Target, a bacterial tRNA-specific adenosine deaminase: MNDNYYMRLAMKQAKAAAKEGEVPIGAVIVKNGKVIARAHNRRNASKNAVGHAEVLAIQRACKKTGDWRLSGCTLYVTLEPCVMCLGACYNARLPRVVFGAYDLSGEGCVQLAEQIGTTLNHHLELCGGVEEEACSDMLTEFFKQKRQK

Starting nanobody: QVQLQESGGGLVQAGGSLRLSCAASGRIDDNYVMGWFRQAPGKEREFVATINLRTGVPYYTDSVKGRFTISRDNAKNTVYLQMNSLKPDDTAVYYCAAEDPEDRYGRTAKAFDYWGQGTQVTVSS

Computed backbone of the complex, before any changes:
């Protein structure tokens, strides 16, 4: 299975978020070719400032593996992580994070991740643009419909 | 509501430089993302660079990273693309684009609502 396959699984989670009225952001965590956690954005439903798809997926993966470290795992998320979620990924010792759409609003982590470089105790590979158009289209459609209300 | 006017295109030899400008008018403020796309003959319009007008945070396509620099002058409602070390593969029509504030996700052409008419950049070997 390749990165496109797992990103499409994250997109299914994003679609579930949209059906609940949440911004359509979804995530999966994969270890040894198996999905060990799935989550989607739930900030509004849970009134939780940290209820991001990435954080929820990390929590579920840690519970599944019985370890706070997610060694050998890859996180797939449909939108460029924010600063909080980048921090969560470092804390979980994730070696690899893959995202779909870029967050041009200024809240995305790409520039910050480049500035961090090798200064932290853990190296994280951050790769973007996987299924970029499809991930971007979901967000565009969601906000177009929301503007009409 | 937003009008975009490009300038600065032209003919240049490989290794040379050009600076493109895009002046924006109408209902535009620093909540917008502006950027550049390009279209070579027979190809799809492709992302080159974007900049968030409020934060100044840029994004670049891989093939131009380190050679092109996008910048903004909000007082003039103008975005610039400084193109250095130009290659024949950079030959294309360059389009300025702007993205609706609520759709600031993604750097594909479909995410952008407003477009200029384009300016030709030709890089000779």
């Amino acid at each position: 299975m390749n990165d496109n396959y797992y990103m499409r699984l994250a997109m299914k989670q994003a679609k579930a978020a949209a059906k609940e009225g949440e911004v359509p952001i979804g995530a999966v965590i994969v270890k040894n070719g198996k999905v060990i956690a799935r989550a989607h954005n739930r900030r509004n439903a849970s009134k939780n400032a940290v209820g991001h798809a990435e954080v929820l997926a990390i929590q579920r993966a840690c519970k599944k593996t019985g370890d706070w470290r997610l060694s050998g795992c890859t996180l797939y998320v449909t939108l460029e992580p924010c600063v909080m979620c980048l921090g969560a990924c470092y804390n979980a010792r994730l070696p690899r994070v893959v995202f779909g759409a870029y967050d041009l609003s200024g809240e995305g982590c790409v520039q910050l991740a480049e500035q961090i470089g090798t200064t932290l105790n853990h190296h994280l590979e951050l790769c973007g643009g996987v299924e970029e158009e499809a991930c971007s289209d979901m967000l565009t459609e969601f906000f177009k419909q929301k503007r009409q209300k | 509501q937003v009008q975009l006017q490009e300038s600065g295109g032209g003919l240049v030899q490989a290794g040379g430089s050009l600076r493109l400008s895009c002046a924006a008018s109408g209902r535009i403020d620093d909540n917008y993302v502006m950027g550049w796309f390009r279209q070579a003959p027979g190809k799809e319009r492709e992302f080159v660079a974007t900049i968030n007008l409020r934060t100044g945070v840029p994004y670049y396509t891989d093939s131009v990273k380190g050679r092109f620099t996008i910048s903004r002058d909000n007082a003039k409602n103008t975005v610039y693309l400084q193109m250095n070390s130009l290659k024949p593969d950079d030959t294309a029509v360059y389009y300025c684009a702007a993205e609706d504030p609520e759709d600031r996700y993604g750097r594909t052409a479909k995410a952008f609502d407003y477009w200029g008419q384009g300016t030709q950049v030709t890089v000779s070997s």

The site spans target loop residues Leu79, Glu80 and much of Ala101 to Gly108, plus helical surfaces at Val110 to Glu114 and Glu132 to Arg147. The nanobody meets it mainly through CDR2 and CDR3. Numbering runs sequentially along each chain, not by an antibody scheme. All structures and effects here are model predictions, plausible but unverified. The starting nanobody is the first lead.

Candidate 1, with p.Arg104Pro and p.Thr108Pro in CDR3, shows greatly reduced predicted binding. Binder Arg104 pairs its backbone with target Leu104 and Ser105, and binder Thr108 rests on target Glu133. Proline lacks an amide hydrogen and restricts the backbone, so either change could explain why no reliable pose emerges.

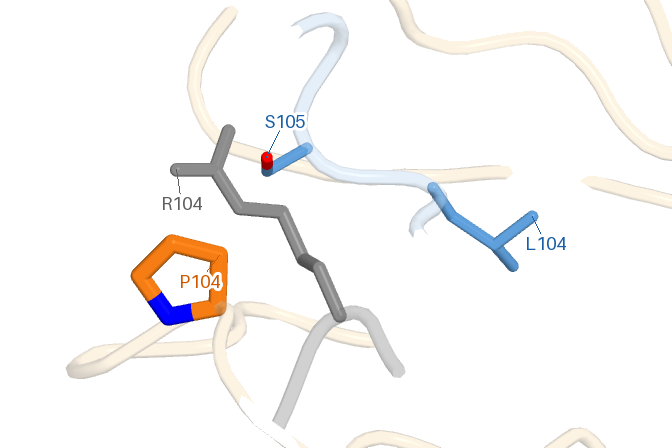
p.Arg104Pro overlaid on the earlier pose by target Leu104 and Ser105, with the old side chain gray, the new one orange and target residues blue. Dashes in these pictures mark polar contacts in a single prediction; the description keeps to bonds found in a majority of the models.

With p.Arg107Tyr applied in CDR3, binding is presumably much reduced. The arginine lies against target Tyr102 and forms a salt bridge with target Glu132. Tyrosine cannot supply that charge, and the placement becomes uncertain.

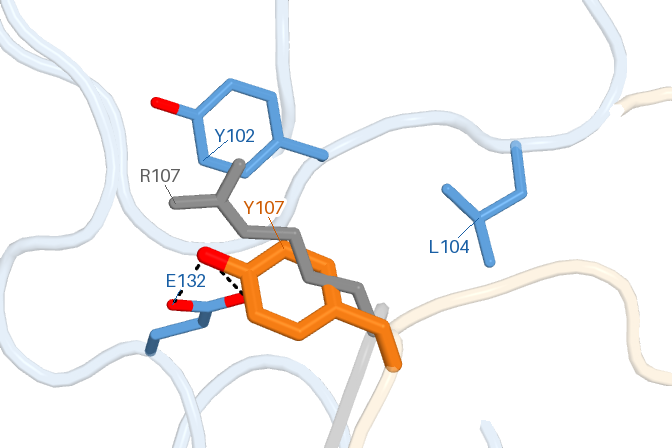
p.Arg107Tyr with target Tyr102, Leu104 and Glu132.

As a result of p.Asn52Val in CDR2 and p.Gly106Lys in CDR3, much predicted affinity is lost. Binder Asn52 hydrogen-bonds to the backbone of target Leu104 and Ser105, which valine's side chain cannot do. Binder Gly106 makes a backbone bond to target Tyr102 that lysine might disturb. No dependable pose remains to separate the effects.

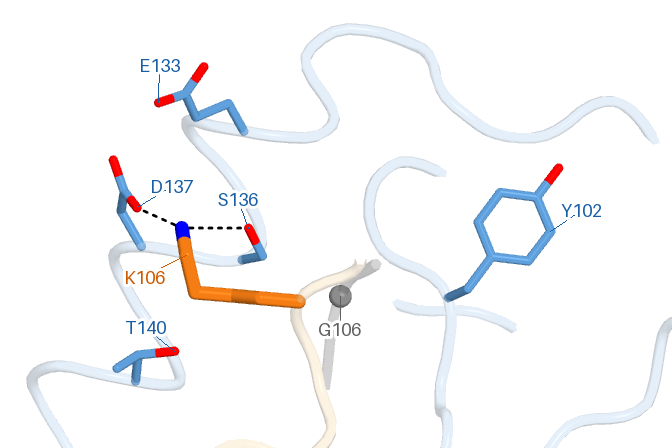
p.Gly106Lys with target Tyr102, Glu133, Ser136 and Asp137.

With p.Arg107Thr, the binder is expected to bind far less tightly, and its pose is unresolved. Small threonine fares like bulky tyrosine, suggesting that arginine's reach and charge toward target Glu132 matter.

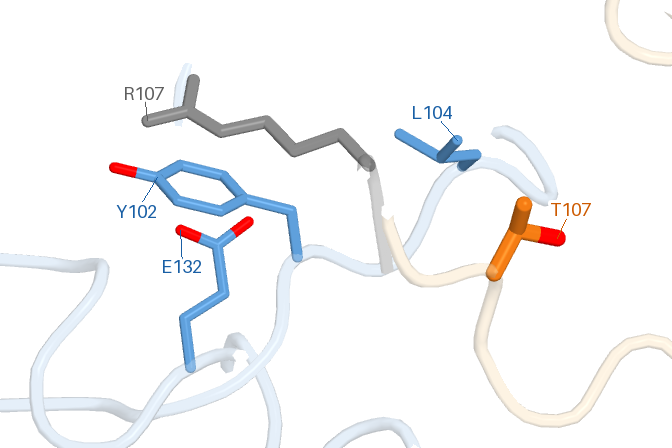
p.Arg107Thr overlaid on the earlier pose near target Tyr102, Leu104 and Glu132.

For p.Asp103Trp in CDR3, the prediction is that it binds about the same. A salt bridge to target Arg147 gives way to packing on target Phe143, perhaps an even trade. Binder Phe112 gains contact with target Leu104, while binder Glu102 stops packing on target Arg147. The lead stands.

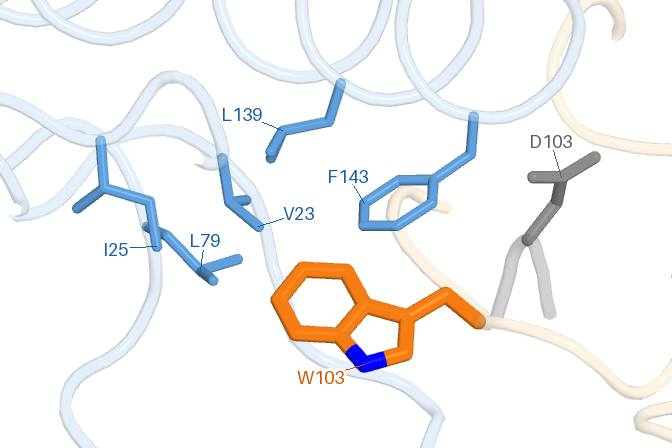
p.Asp103Trp near target Leu79, Leu139 and Phe143, with the old binder overlaid on the new pose.

Candidate 6, with p.Asp103Asn and p.Thr108Asp, shows reduced predicted binding. Binder Asn103 exchanges the bridge to target Arg147 for a hydrogen bond and packing with target Thr140. Binder Asp108 still touches target Glu133 but brings negative charge near it and Asp137, a plausible but unisolated penalty. Binder Arg107 also stops packing on target Glu132.

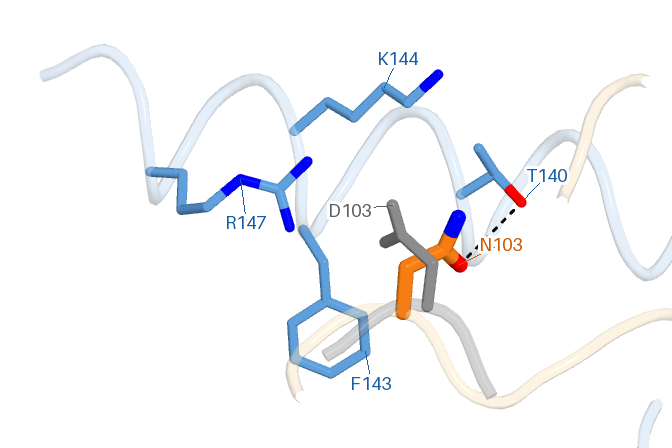
p.Asp103Asn with target Thr140, Phe143 and Arg147.

With p.Pro101Ala and p.Thr108Arg applied in CDR3, binding is presumably enhanced. Binder Arg108 keeps the contact with target Glu133 and adds a salt bridge to Asp137, suiting this acidic helix. Binder Ala101 grazes target Leu104 and Ser105, where proline had no stable contact. Binder Glu102, Arg104 and Arg107 each lose some packing, and Arg104 nears the like-charged target Arg147. Both changes enter the current lead, their shares unknown.

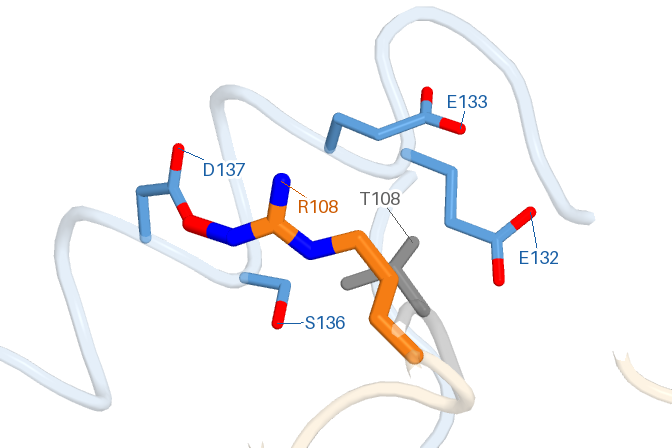
p.Thr108Arg with target Glu132, Glu133, Ser136 and Asp137.

As a result of p.Glu102Tyr in CDR3, predicted affinity falls sharply, with no trustworthy pose. The glutamate now only brushes target Arg147, so direct contacts do not explain the drop.

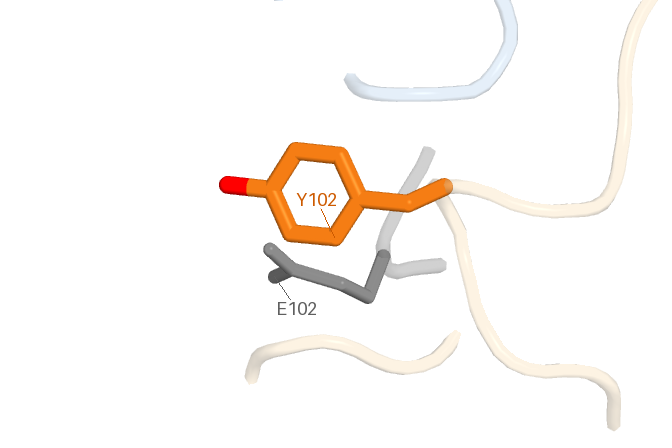
p.Glu102Tyr, with no target residue close enough to draw.

With p.Glu99Val in CDR3, the binder is expected to bind about as tightly. Neither residue holds a lasting target contact, though binder Tyr105 loses its backbone bond to target Ser136. The change is not kept.

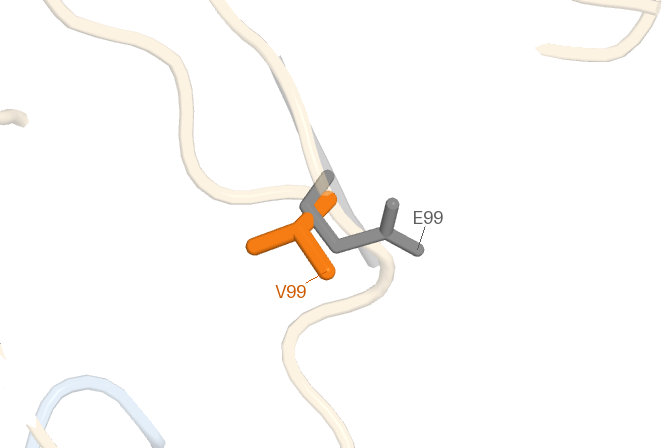
p.Glu99Val, with no target residue within drawing range.

For p.Ala101Ser with p.Tyr105Asp in CDR3, the prediction is much weaker binding and no settled pose. Binder Ala101 has little target contact, whereas Tyr105 packs against target Leu79, Asp103, Leu139 and Phe143. Putting a short acid in that largely hydrophobic patch is the likelier cause.

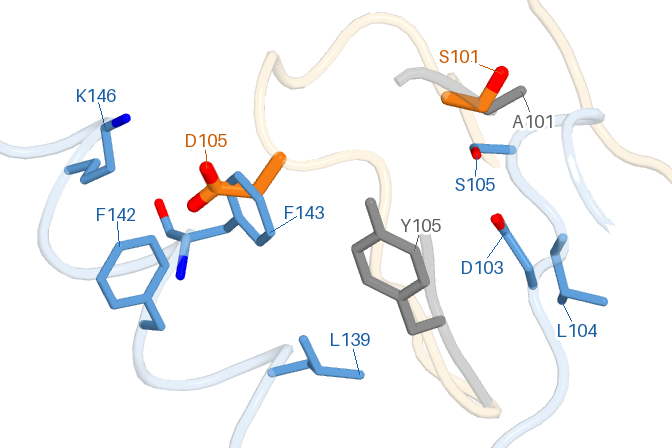
p.Tyr105Asp and p.Ala101Ser overlaid on the earlier pose near target Asp103, Leu104, Leu139 and Phe143.

Candidate 11, with p.Tyr59Arg in CDR2 and p.Phe112Leu in CDR3, shows greatly reduced predicted binding and cannot be placed reliably. Binder Tyr59 hydrogen-bonds to target Glu80 and the Asp103 backbone while packing on Glu80, Tyr102, Leu104 and Val110. Arginine may not reproduce that fit, and leucine may weaken the contact of binder Phe112 with target Leu104.

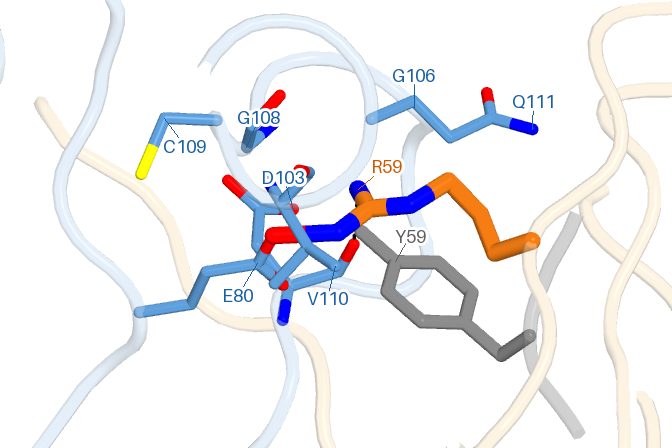
p.Tyr59Arg with target Glu80, Asp103 and Val110.

With p.Asp103Gly and p.Tyr105Phe applied, binding is presumably maintained. Binder Phe105 packs on the same four target residues as tyrosine, though the backbone bond to target Ser136 goes. Binder Gly103 gives up aspartate's packing on target Phe143 in the current lead and only skims Ser105. The ring at binder position 105 seems more important than its hydroxyl. Neither change is kept.

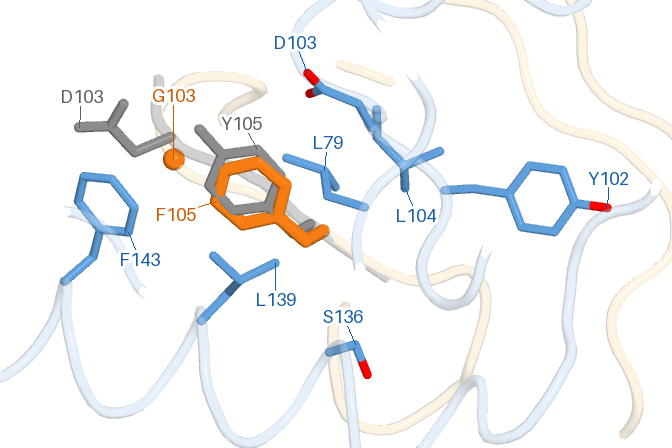
p.Tyr105Phe and p.Asp103Gly with target Leu79, Leu139 and Phe143.

As a result of p.Thr50Phe in CDR2 and p.Ala101Thr, much predicted affinity is lost. Both original residues lightly touch target Leu104, and the alanine also touches target Ser105. Larger side chains may crowd this loop, but the pose is too uncertain to tell.

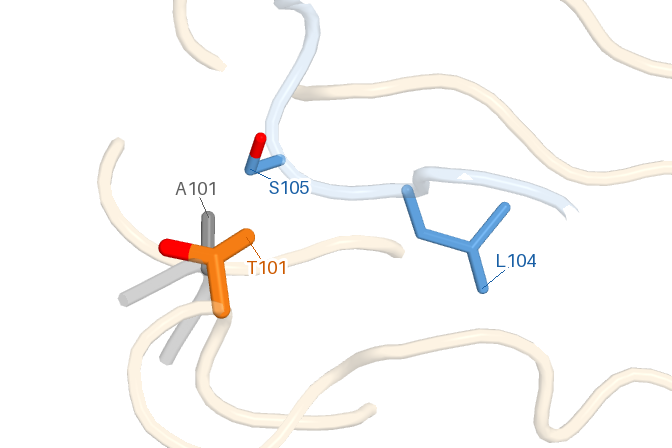
p.Ala101Thr with target Leu104 and Ser105.

With p.Tyr105Gln and p.Phe112Leu, the binder is expected to bind far less tightly, without a credible pose. Two aromatic contacts are at stake, with target Leu139 and Phe143 and with target Leu104. The result fits a need for a ring at binder position 105, but p.Phe112Leu could also be responsible.

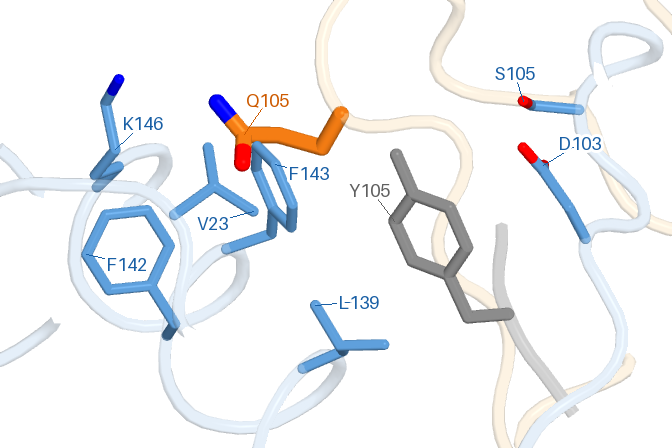
p.Tyr105Gln overlaid on the earlier pose near target Asp103, Leu139 and Phe143.

For p.Asn52Gln with p.Arg108Asn, the prediction is weaker binding. The longer binder Gln52 bonds to the backbone of target Ser105 instead of Leu104, and packs on Ser105 and Gly106. Binder Asn108 hydrogen-bonds to target Ser136 but gives up Glu133 packing and the Asp137 bridge. Binder Tyr59 also loses target Val110. The new contacts apparently do not repay these losses.

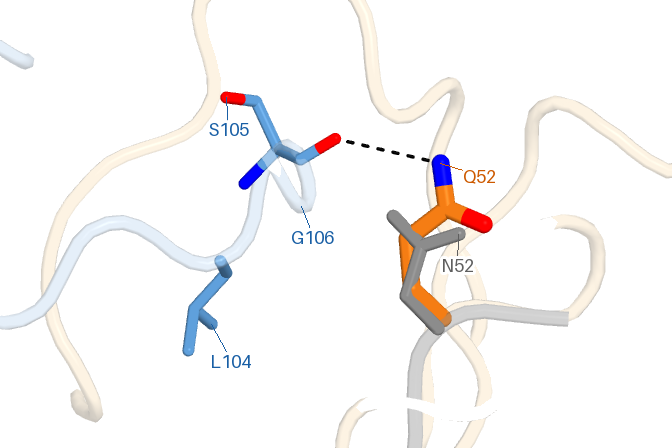
p.Asn52Gln with target Leu104, Ser105 and Gly106.

Candidate 16, with p.Pro58Thr and p.Tyr59Trp in CDR2, shows greatly reduced predicted binding and an unresolved pose. Binder Pro58 scarcely contacts target Gln111 but may shape its own loop. Tryptophan is larger than tyrosine and lacks its hydroxyl, so it may fit poorly beside target Glu80.

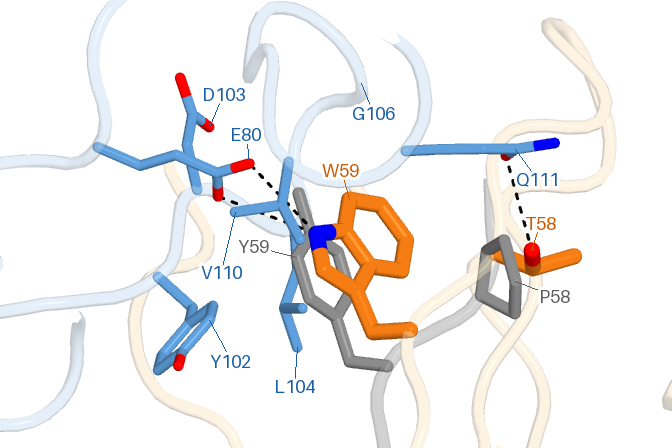
p.Tyr59Trp and p.Pro58Thr with target Glu80, Tyr102, Val110 and Gln111.

With p.Met34Ile in CDR1 and p.Asp103Asn applied, binding is presumably enhanced. Binder residue 34 has no stable target contact before or after, and Asn103 packs on target Phe143 as aspartate did. Binder Arg107 gains packing on target Leu104, while binder Tyr105 and Gly106 lose backbone bonds to target Ser136 and Tyr102. These contacts do not clearly explain the gain. Both changes join the current lead.

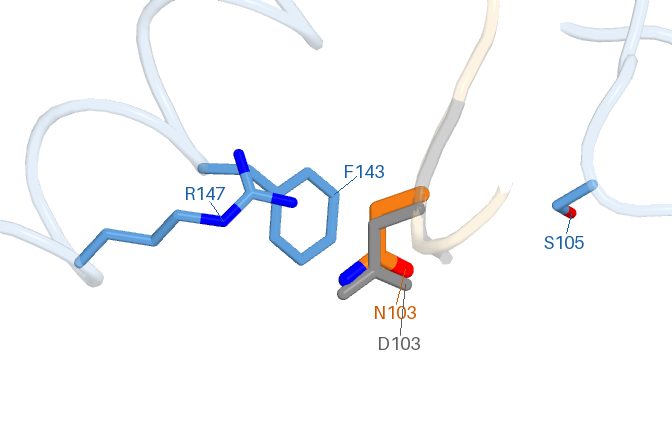
p.Asp103Asn with target Ser105, Phe143 and Arg147.

As a result of p.Gly106Asp, predicted affinity is gained. Glycine only grazed target Leu104 and Ser136, whereas aspartate packs on Ser136, despite the like charge of nearby target Asp137. Binder Ala101, Asn103 and Arg104 each gain a backbone hydrogen bond to target Ser105, although Arg104 loses packing on target Leu104. CDR3 may be settling into a better-fitting shape. The change is kept.

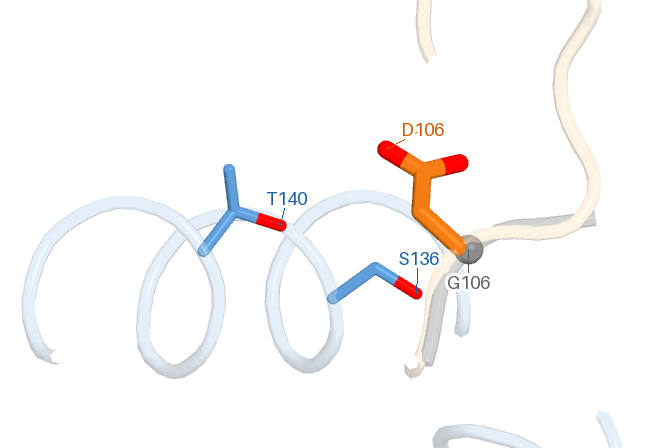
p.Gly106Asp with target Ser136 and Thr140.

The best design overall carries p.Met34Ile, p.Pro101Ala, p.Asp103Asn, p.Gly106Asp and p.Thr108Arg. It has a confidently modelled interface and is predicted to bind far better than the start.

Final sequence: QVQLQESGGGLVQAGGSLRLSCAASGRIDDNYVIGWFRQAPGKEREFVATINLRTGVPYYTDSVKGRFTISRDNAKNTVYLQMNSLKPDDTAVYYCAAEDAENRYDRRAKAFDYWGQGTQVTVSS

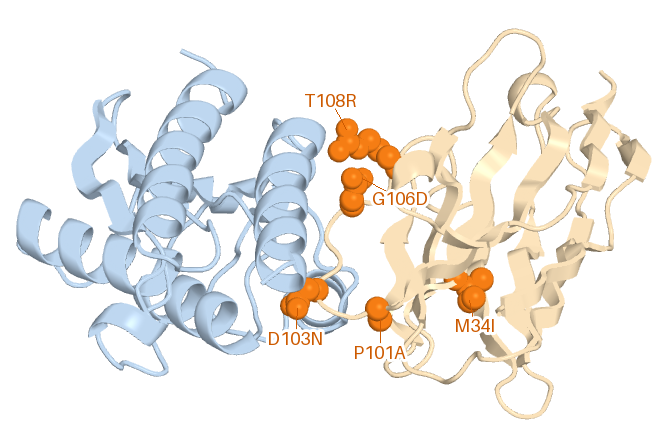
The final complex, with the target pale blue, the binder pale orange and the changed side chains as orange spheres.

The predictions favor two aromatic anchors on the binder: Tyr59 beside target Glu80, and tyrosine or phenylalanine at 105 against target Leu79, Leu139 and Phe143. The target's Leu104 and Ser105 are held by hydrogen bonds from binder Asn52 and the CDR3 backbone, with binder Val33 packing alongside. Target Glu132, Glu133 and Asp137 favor long, positive side chains, supplied by binder Arg107, Arg108 and Lys110, while binder Lys65 pairs with target Glu114. Binder position 106 benefits from aspartate despite that acidity, and 103 tolerates varied side chains.

The clearest changes to avoid are tyrosine or threonine at binder 107 and tyrosine at 102. Paired changes also argue, less firmly, against proline at 104 or 108, an acid at 108, non-aromatic residues at 105, replacing Asn52, Tyr59 or Phe112, and added bulk at 50 or 101.